A nanobody against the helical face of a secreted protein

The surface this nanobody covers is a helical stretch of its target, a secreted protein or possibly one domain of it. Small and aliphatic side chains form nonpolar patches there, set among acidic residues, glutamines and arginines.

Target sequence: MIKSEGVAVSGTDEPDFSGLEGGEEQAAEDAVQEVVNWYNTQIIAERRAPVPDEERLEELKAGRQAALADQAQLVTADPQEAERIAVVYAARLRDLKES

Starting nanobody: QVQLQESGGGLVQAGGSLRLSCTTSGFPSSLYTNSWFRQAPGEEREFVGAIIAADGSTDYADSVKGRFTISRDNAKNTFYLQMNSLKTEDTAVYYCAKSYSLYIRRNRNPGTYWGQGTQVTVSS

This is the structural model for those sequences.
């Protein structure tokens, strides 16, 4: 049996930058960033208080650090994980503002 | 301040069961992922399992799947590790943790608070 040569599919092998497009990843990054922004605002306000609450400041910093770390991991998340992160962080923002 | 307190550790025969509790205070529990880790002497602390507060999803290390179950009671600010079919390899200090992070398998996430640990010893 003669092995047929694969039909060479002629095409330009362009670099694919499409890994930077993902509506789900961007929505998750935005949701996490809103929580980071909330923490930054609260940390600034606490530092400017006449008598800063050190325990609250440490809690705020811990929450911000975790959000930044989660945001850094999003570059490897699949769309379903990114959507879950967006939903959870949106709910987290509501809880933080109401607390 | 964040306080986590484990209880329920002890000595148990292989094949037996044990239920650990972790009672927390100081933070709204709805913001945290709740997890269990364990550490045998001379080993790194390893992930056992976690439950995510927001959606209730769970994840477990392969070595404990089917034998261990995490549950929580938000009204009591307590979560649990039910350990069934225990093996001598499960002997370790068990730590509960609460973390703001959603990447639950890591033992060095920022924003994680740890309990003091409770010893579980499984004898043959």
């Amino acid at each position: 049996m003669i092995k047929s040569e694969g039909v060479a599919v002629s095409g330009t092998d362009e670099p694919d930058f499409s890994g930077l497009e993902g509506g789900e990843e961007q929505a998750a990054e935005d949701a996490v960033q809103e929580v980071v922004n909330w923490y930054n605002t609260q940390i600034i306000a606490e530092r400017r208080a006449p008598v800063p609450d050190e325990e609250r400041l440490e809690e705020l910093k811990a929450g911000r650090q975790a959000a930044l770390a989660d945001q850094a991991q999003l570059v490897t998340a699949d769309p379903q994980e990114a959507e879950r992160i967006a939903v959870v962080y949106a709910a987290r923002l509501r809880d933080l503002k109401e607390s | 301040q964040v306080q986590l307190q484990e209880s329920g550790g002890g000595l148990v025969q292989a094949g037996g069961s044990l239920r650990l509790s972790c009672t927390t205070s100081g933070f709204p529990s709805s913001l945290y992922t709740n997890s269990w880790f364990r550490q045998a002497p001379g080993e790194e602390r390893e992930f056992v399992g976690a439950i995510i507060a927001a959606d209730g999803s769970t994840d477990y290390a392969d070595s404990v799947k089917g034998r261990f179950t995490i549950s929580r009671d938000n009204a009591k600010n307590t979560f649990y590790l039910q350990m069934n079919s225990l093996k001598t390899e499960d002997t370790a200090v068990y730590y509960c943790a609460k973390s703001y992070s959603l990447y639950i398998r890591r033992n060095r996430n920022p924003g994680t608070y740890w309990g003091q640990g409770t010893q579980v010893t499984v004898s043959s």

Numbering runs sequentially along each chain and follows no antibody scheme. All structures and binding effects described here are computed predictions, not measurements.

At the start, the binder's CDR3 loop spans the target from Ala62 to Arg92, hydrogen bonding to Asp70 and resting on Ile85, Val88 and Tyr89. CDR1 meets target Glu59, Arg92, Asp95 and Leu96, while CDR2 reaches Val88. Every substitution below is in the binder.

1. I52F replaces a CDR2 isoleucine that only grazes target Arg84. The variant's predicted binding is stronger than that of the starting design, and it becomes the current lead. Phe52 lies against Arg84, probably because a flat ring offers the long arginine side chain more surface.

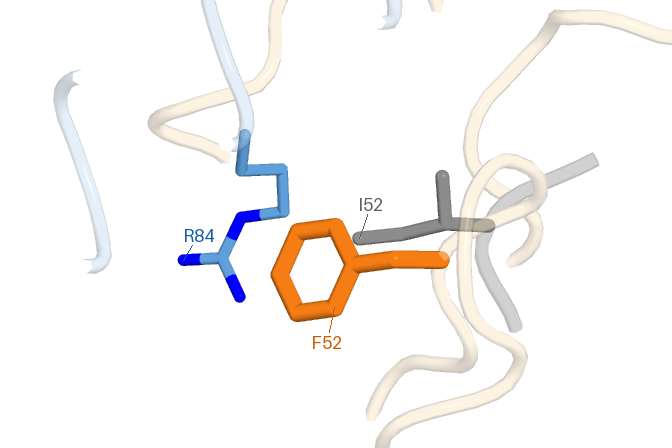
I52F beside target Arg84, with the old side chain gray, the new one orange and the target blue. Here and below, any dashes link polar atoms that lie close in one sampled model; some don't hold up in repeat predictions, and the text doesn't count them.

2. S29F, F52I and Y100R come together. Ser29 in CDR1 hydrogen bonds to target Asp95, and Phe52 touches Arg84. Tyr100 in CDR3 rests on target Gly63, Ala66 and Arg92, with a hydrogen bond to Glu59 and a backbone one to Arg92. Per the model, the set probably impairs recognition severely, and the lead stands. No reliable bound structure emerges, so the cause cannot be traced.

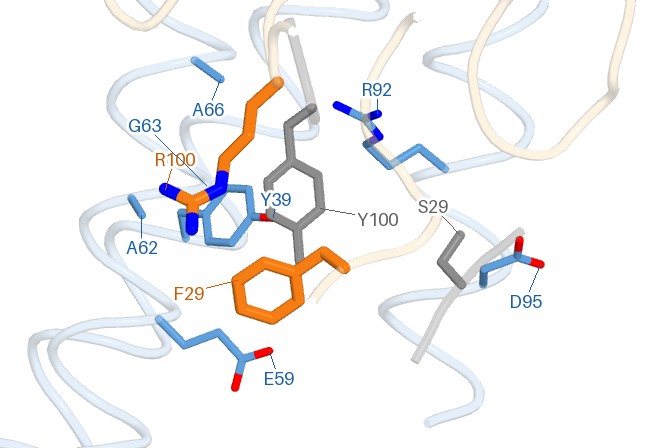
Y100R and S29F, with target residues including Glu59, Ala66, Arg92 and Asp95.

3. Y103R and G111V alter CDR3, where Tyr103 lies against target Asp70, Gln73, Glu81 and Ile85, and Gly111 skims Ala62 and Ala66. The model estimates greatly diminished binding, and neither is kept. The variant cannot be placed with confidence. Loss of the ring or of glycine's backbone freedom could be responsible.

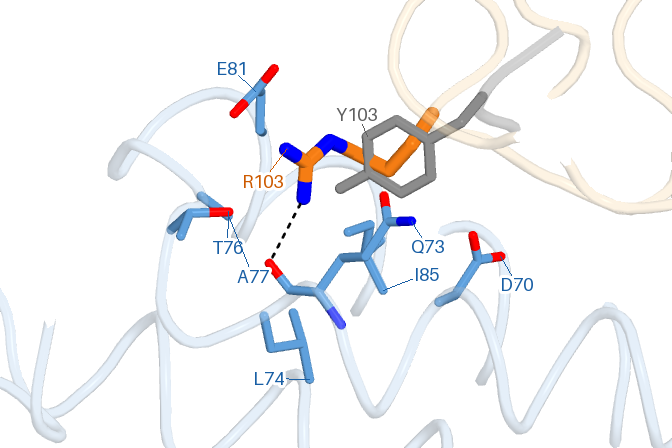
Y103R, with target residues including Asp70, Gln73, Glu81 and Ile85.

4. Y100L removes the tyrosine that hydrogen bonds to target Glu59 and covers Gly63, Ala66 and Arg92. Binding rises, per the model, and Leu100 joins the lead. Only the backbone hydrogen bond to Arg92 remains, so the contacts do not explain the gain. A smaller, uncharged side chain may let the loop settle more easily.

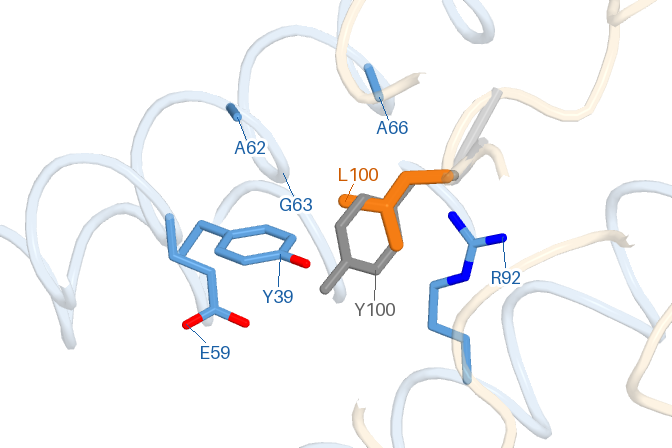
Y100L, with target residues including Glu59, Gly63, Ala66 and Arg92.

5. S30V, F52W and L102P involve all three loops. Ser30 hydrogen bonds to target Asp95, Phe52 meets Arg84, and Leu102 combines a backbone hydrogen bond to Asp70 with packing against Ile85, Val88 and Tyr89. The modelled association seems to deteriorate, and the set is dropped. Trp52 still meets Arg84, but Val30 has no stable partner. Pro102 keeps the nonpolar contacts yet lacks the amide hydrogen to donate to Asp70. Either lost bond could contribute.

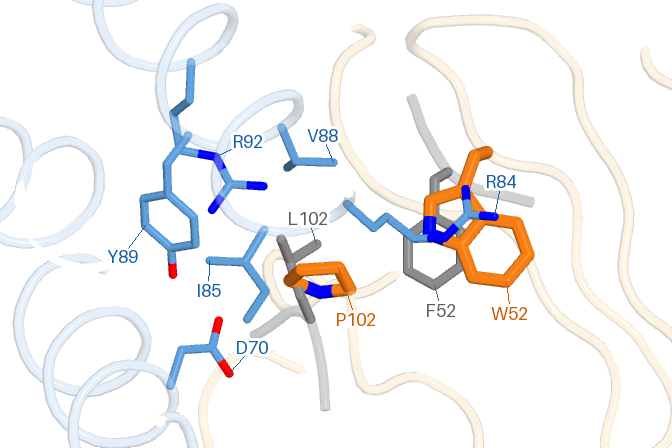
L102P and F52W, with target residues including Asp70, Arg84, Ile85 and Tyr89.

6. R106Q changes a CDR3 arginine in marginal contact with target Gln73. The computed verdict is worsened binding, so Arg106 stays. Gln106 makes no lasting contact. The positive charge may be useful near this acidic surface even without close packing.

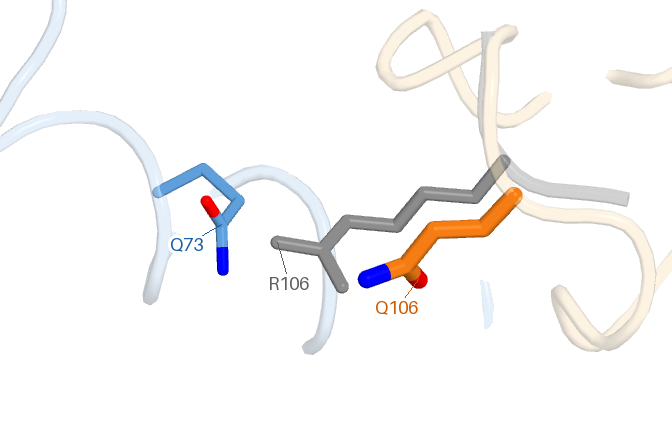
R106Q beside target Gln73.

7. Y103N replaces a residue that covers target Asp70, Gln73 and Ile85 and bonds to Asp70 through its backbone. Predicted binding is weaker than that of the current lead, which stands. Asn103 touches only Gln73, and binder Pro110 leaves target Ala69. Losing the hold on Asp70 and Ile85 is a plausible cost.

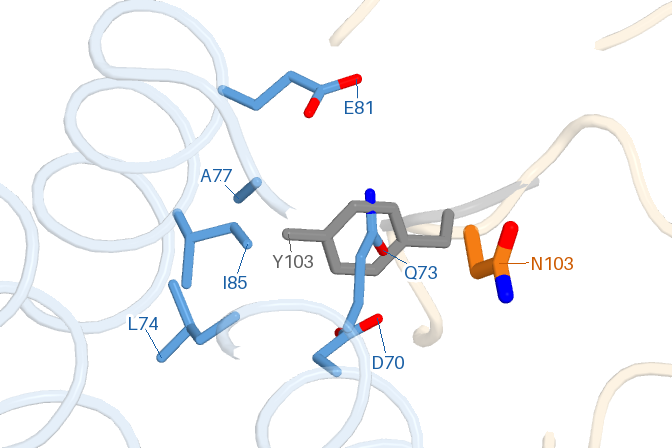
Y103N, with target residues including Asp70, Gln73 and Ile85.

8. P110Y changes a CDR3 proline seated on target Gln65, Ala66 and Ala69. Per the model, it probably enhances recognition, and it enters the lead. Tyr110 covers the same residues, while binder Asn107 gains packing and a hydrogen bond to the backbone of target Ala69, and binder Leu31 reaches target Ala91. The benefit may come from these neighbouring adjustments.

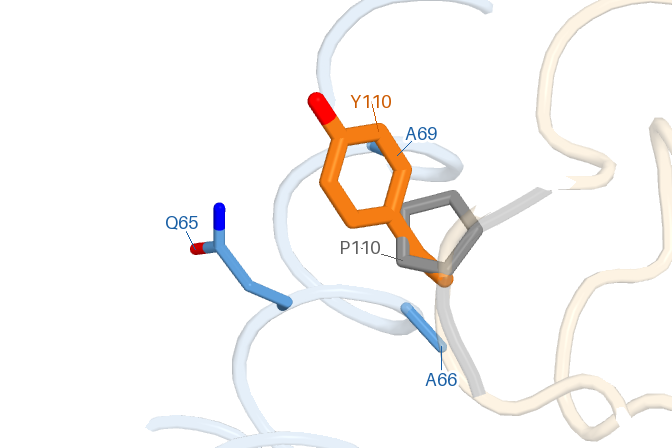
P110Y with target Gln65, Ala66 and Ala69.

9. S101T and Y110P replace a CDR3 serine that hydrogen bonds to target Asp70 and the tyrosine over Gln65, Ala66 and Ala69. The model estimates diminished binding, and the lead is unchanged. Thr101 touches target Ala66 without the serine's bond, Pro110 sits on Ala62 and Gln65, and binder Asn107 lets go of target Ala69 and Asp70. The thinner hydrogen-bond network is a likely cause.

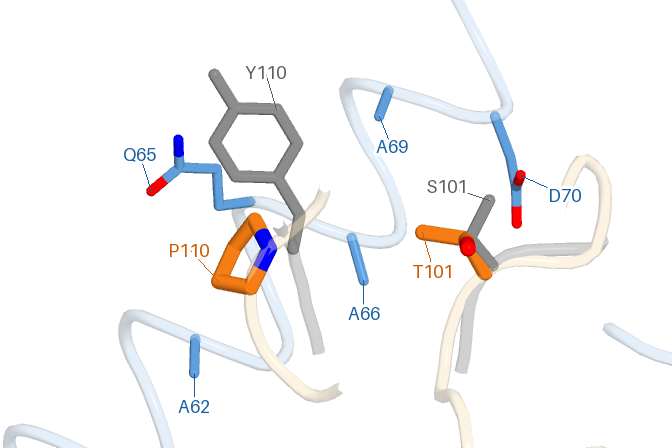
Y110P and S101T with target Ala62, Gln65, Ala66, Ala69 and Asp70.

10. F52Q, S57E and Y110L are combined. In CDR2, Phe52 lies against target Arg84 and Ser57 hydrogen bonds to it, while Tyr110 covers Gln65, Ala66 and Ala69. Binding drops, per the model, and none is retained. Gln52 and Glu57 merely brush Arg84, despite the glutamate's complementary charge, and Leu110 misses Ala69. Looser contact at either site may be to blame.

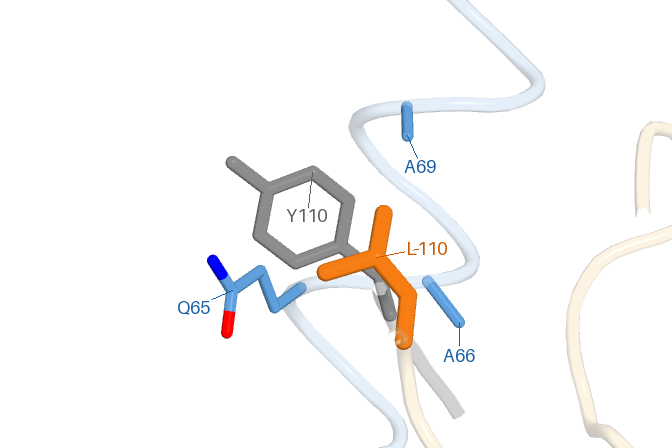
Y110L with target Gln65, Ala66 and Ala69.

11. T33D changes a CDR1 threonine with no persistent target contact. The modelled association seems to deteriorate sharply, so Thr33 stays. Asp33 also finds no partner, but binder Leu31 loses target Ala91 and binder Leu102 loses target Arg84. The effect looks indirect, perhaps a charge disturbing how the loops sit.

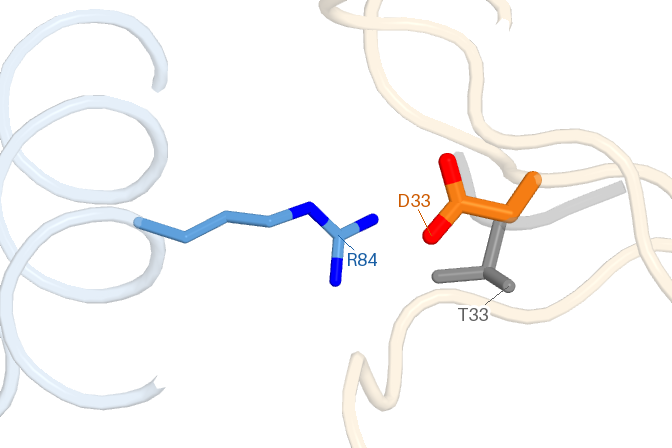
T33D with target Arg84.

12. L31I and Y103N are paired. Leu31 in CDR1 contacts target Ala91 and Arg92, with a backbone hydrogen bond to the latter, and Tyr103 covers Asp70, Gln73 and Ile85. The predicted verdict is worsened binding, and the lead stands. Ile31 keeps Arg92 and trades Ala91 for Asp95 and Leu96, while Asn103 bonds to Asp70 and Gln73 but leaves Ile85. Binder Ser57 and Leu102 part from target Arg84, and such losses may outweigh the new bonds.

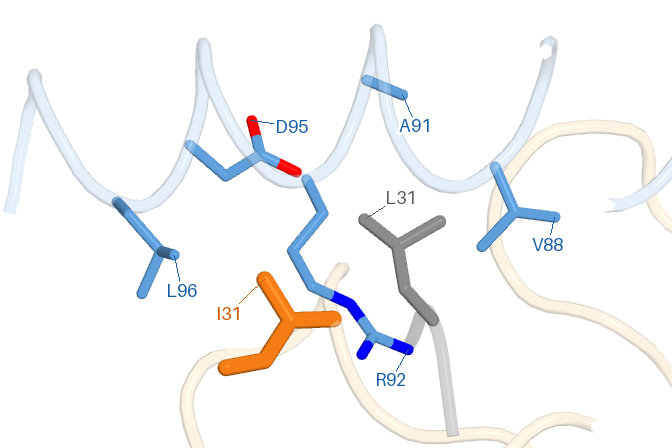
L31I with target Val88, Ala91, Arg92, Asp95 and Leu96.

13. P28T replaces a CDR1 proline that has no regular partner on the target. Predicted binding is on par with that of the current lead, which is retained. Thr28 is equally unengaged, consistent with a peripheral position.

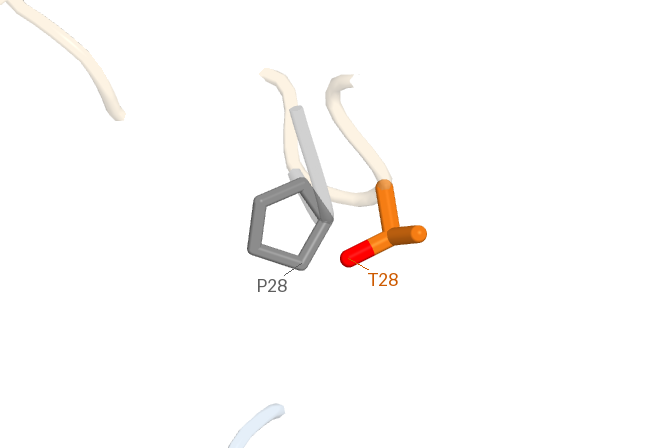
P28T, with no target residue near enough to draw.

14. S101T, on its own, replaces the serine that hydrogen bonds to target Asp70. Per the model, it probably impairs recognition severely, and it is set aside. Thr101 presses against Ala66 and Asp70 without forming that bond. In this loop, the added methyl group may turn the hydroxyl away from the carboxylate.

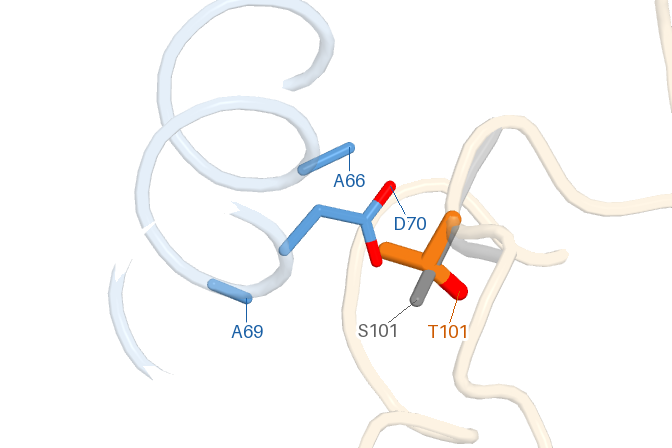
S101T with target Ala66, Ala69 and Asp70.

15. L31I, on its own, changes the leucine on target Ala91 and Arg92. The model estimates greatly diminished binding, so Leu31 stays. Ile31 retains only the backbone bond to Arg92, and binder Leu100 and Leu102 lose their packing against target Arg92 and Arg84, respectively. Branching next to the backbone seems to fit poorly here.

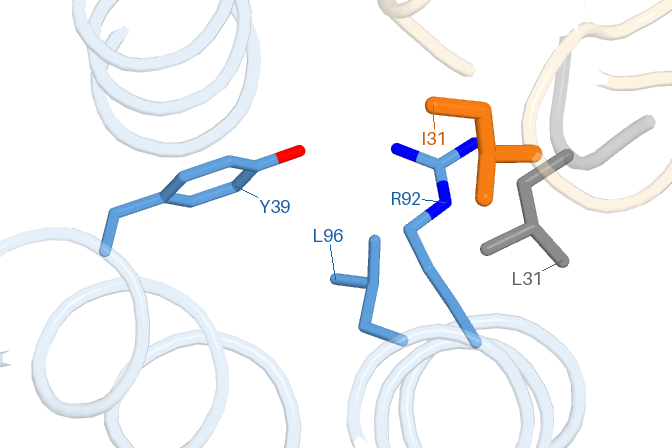
L31I, with the old binder laid onto the new pose, beside target Tyr39, Arg92 and Leu96.

16. S101T, L102V and Y103T change consecutive residues around target Asp70. Ser101 and the Leu102 backbone hydrogen bond to it. Leu102 also covers target Arg84, Ile85, Val88 and Tyr89, and Tyr103 lies on Asp70, Gln73 and Ile85. Binding rises, per the model, and all three enter the lead. Thr101 again packs without bonding, and Val102 preserves the leucine's contacts. Thr103 bonds to Asp70 through both backbone and side chain, and binder Arg106 gains a salt bridge to target Glu81, although binder Asn107 releases Asp70. The Thr103 hydroxyl may take over from Ser101, but no substitution can be credited alone.

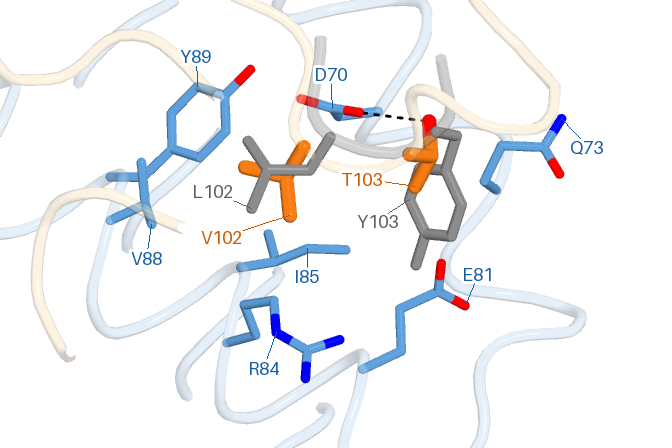
L102V and Y103T, with target residues including Asp70, Gln73, Ile85 and Val88.

17. P28T is applied to the new lead, where Pro28 still lacks a stable contact. The modelled association seems to hold, and proline is kept. Thr28 again finds no partner, which probably accounts for the indifference.

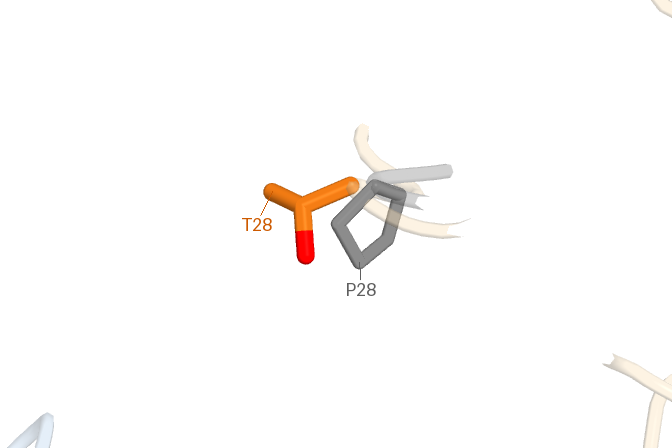
P28T, with no target residue within drawing range.

18. D55L and Y110P replace a CDR2 aspartate without a consistent contact and the tyrosine now on target Gln65 and Ala66. The computed verdict is improved binding, and both are carried forward. Leu55 meets target Val87, and Pro110 rests on Gln65 and Ala69. Binder Pro28, Leu31 and Asp59 gain target Glu59, Leu96 and Arg84, respectively, while binder Ala54 leaves Val87 and Val88 and Leu31 leaves Ala91. Since tyrosine outperforms proline in round 8, the nonpolar Leu55 contact is a plausible contributor, but it is never tested separately.

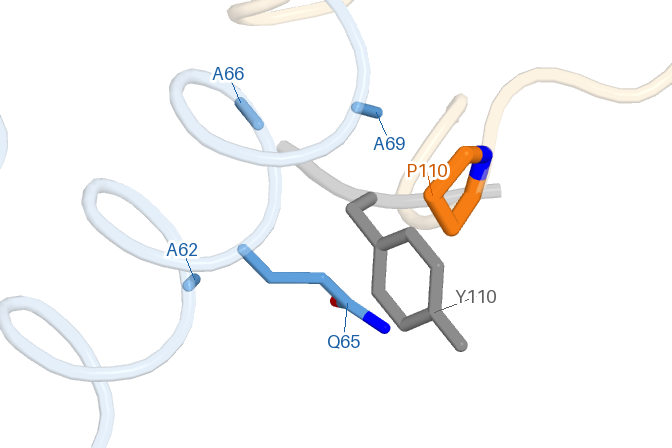
Y110P with target Ala62, Gln65, Ala66 and Ala69.

The best design is the product of round 18. It carries I52F, D55L, Y100L, S101T, L102V and Y103T, and is predicted to bind far better than the starting nanobody.

Final sequence: QVQLQESGGGLVQAGGSLRLSCTTSGFPSSLYTNSWFRQAPGEEREFVGAIFAALGSTDYADSVKGRFTISRDNAKNTFYLQMNSLKTEDTAVYYCAKSLTVTIRRNRNPGTYWGQGTQVTVSS

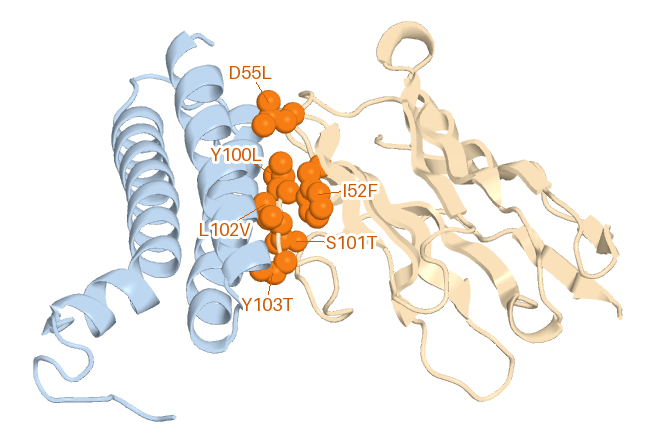
The whole final complex, with the target pale blue, the binder pale orange and side chains that differ from the start as orange spheres.

Against this target, the predictions favor a CDR3 that hydrogen bonds to Asp70 through its backbone and a hydroxyl side chain, either Ser101 or Thr103. Binder position 102 suits leucine or valine, which cover target Ile85, Val88 and Tyr89 while leaving a backbone amide available. Leucine is preferred at binder positions 31 and 100, whose backbones engage target Arg92, as are phenylalanine at 52 against target Arg84 and arginine at 106 near target Gln73 and Glu81. Leucine at 55 appears to suit target Val87, and 110 accepts tyrosine or proline according to context.

The predictions disfavor isoleucine at binder position 31, aspartate at 33, asparagine at 103 and glutamine at 106. Proline at 102 and arginine at 100 or 103 are suspect, though seen only in combinations. Threonine at 101 is costly alone yet acceptable beside Val102 and Thr103, so the segment facing target Asp70 is best judged as a unit.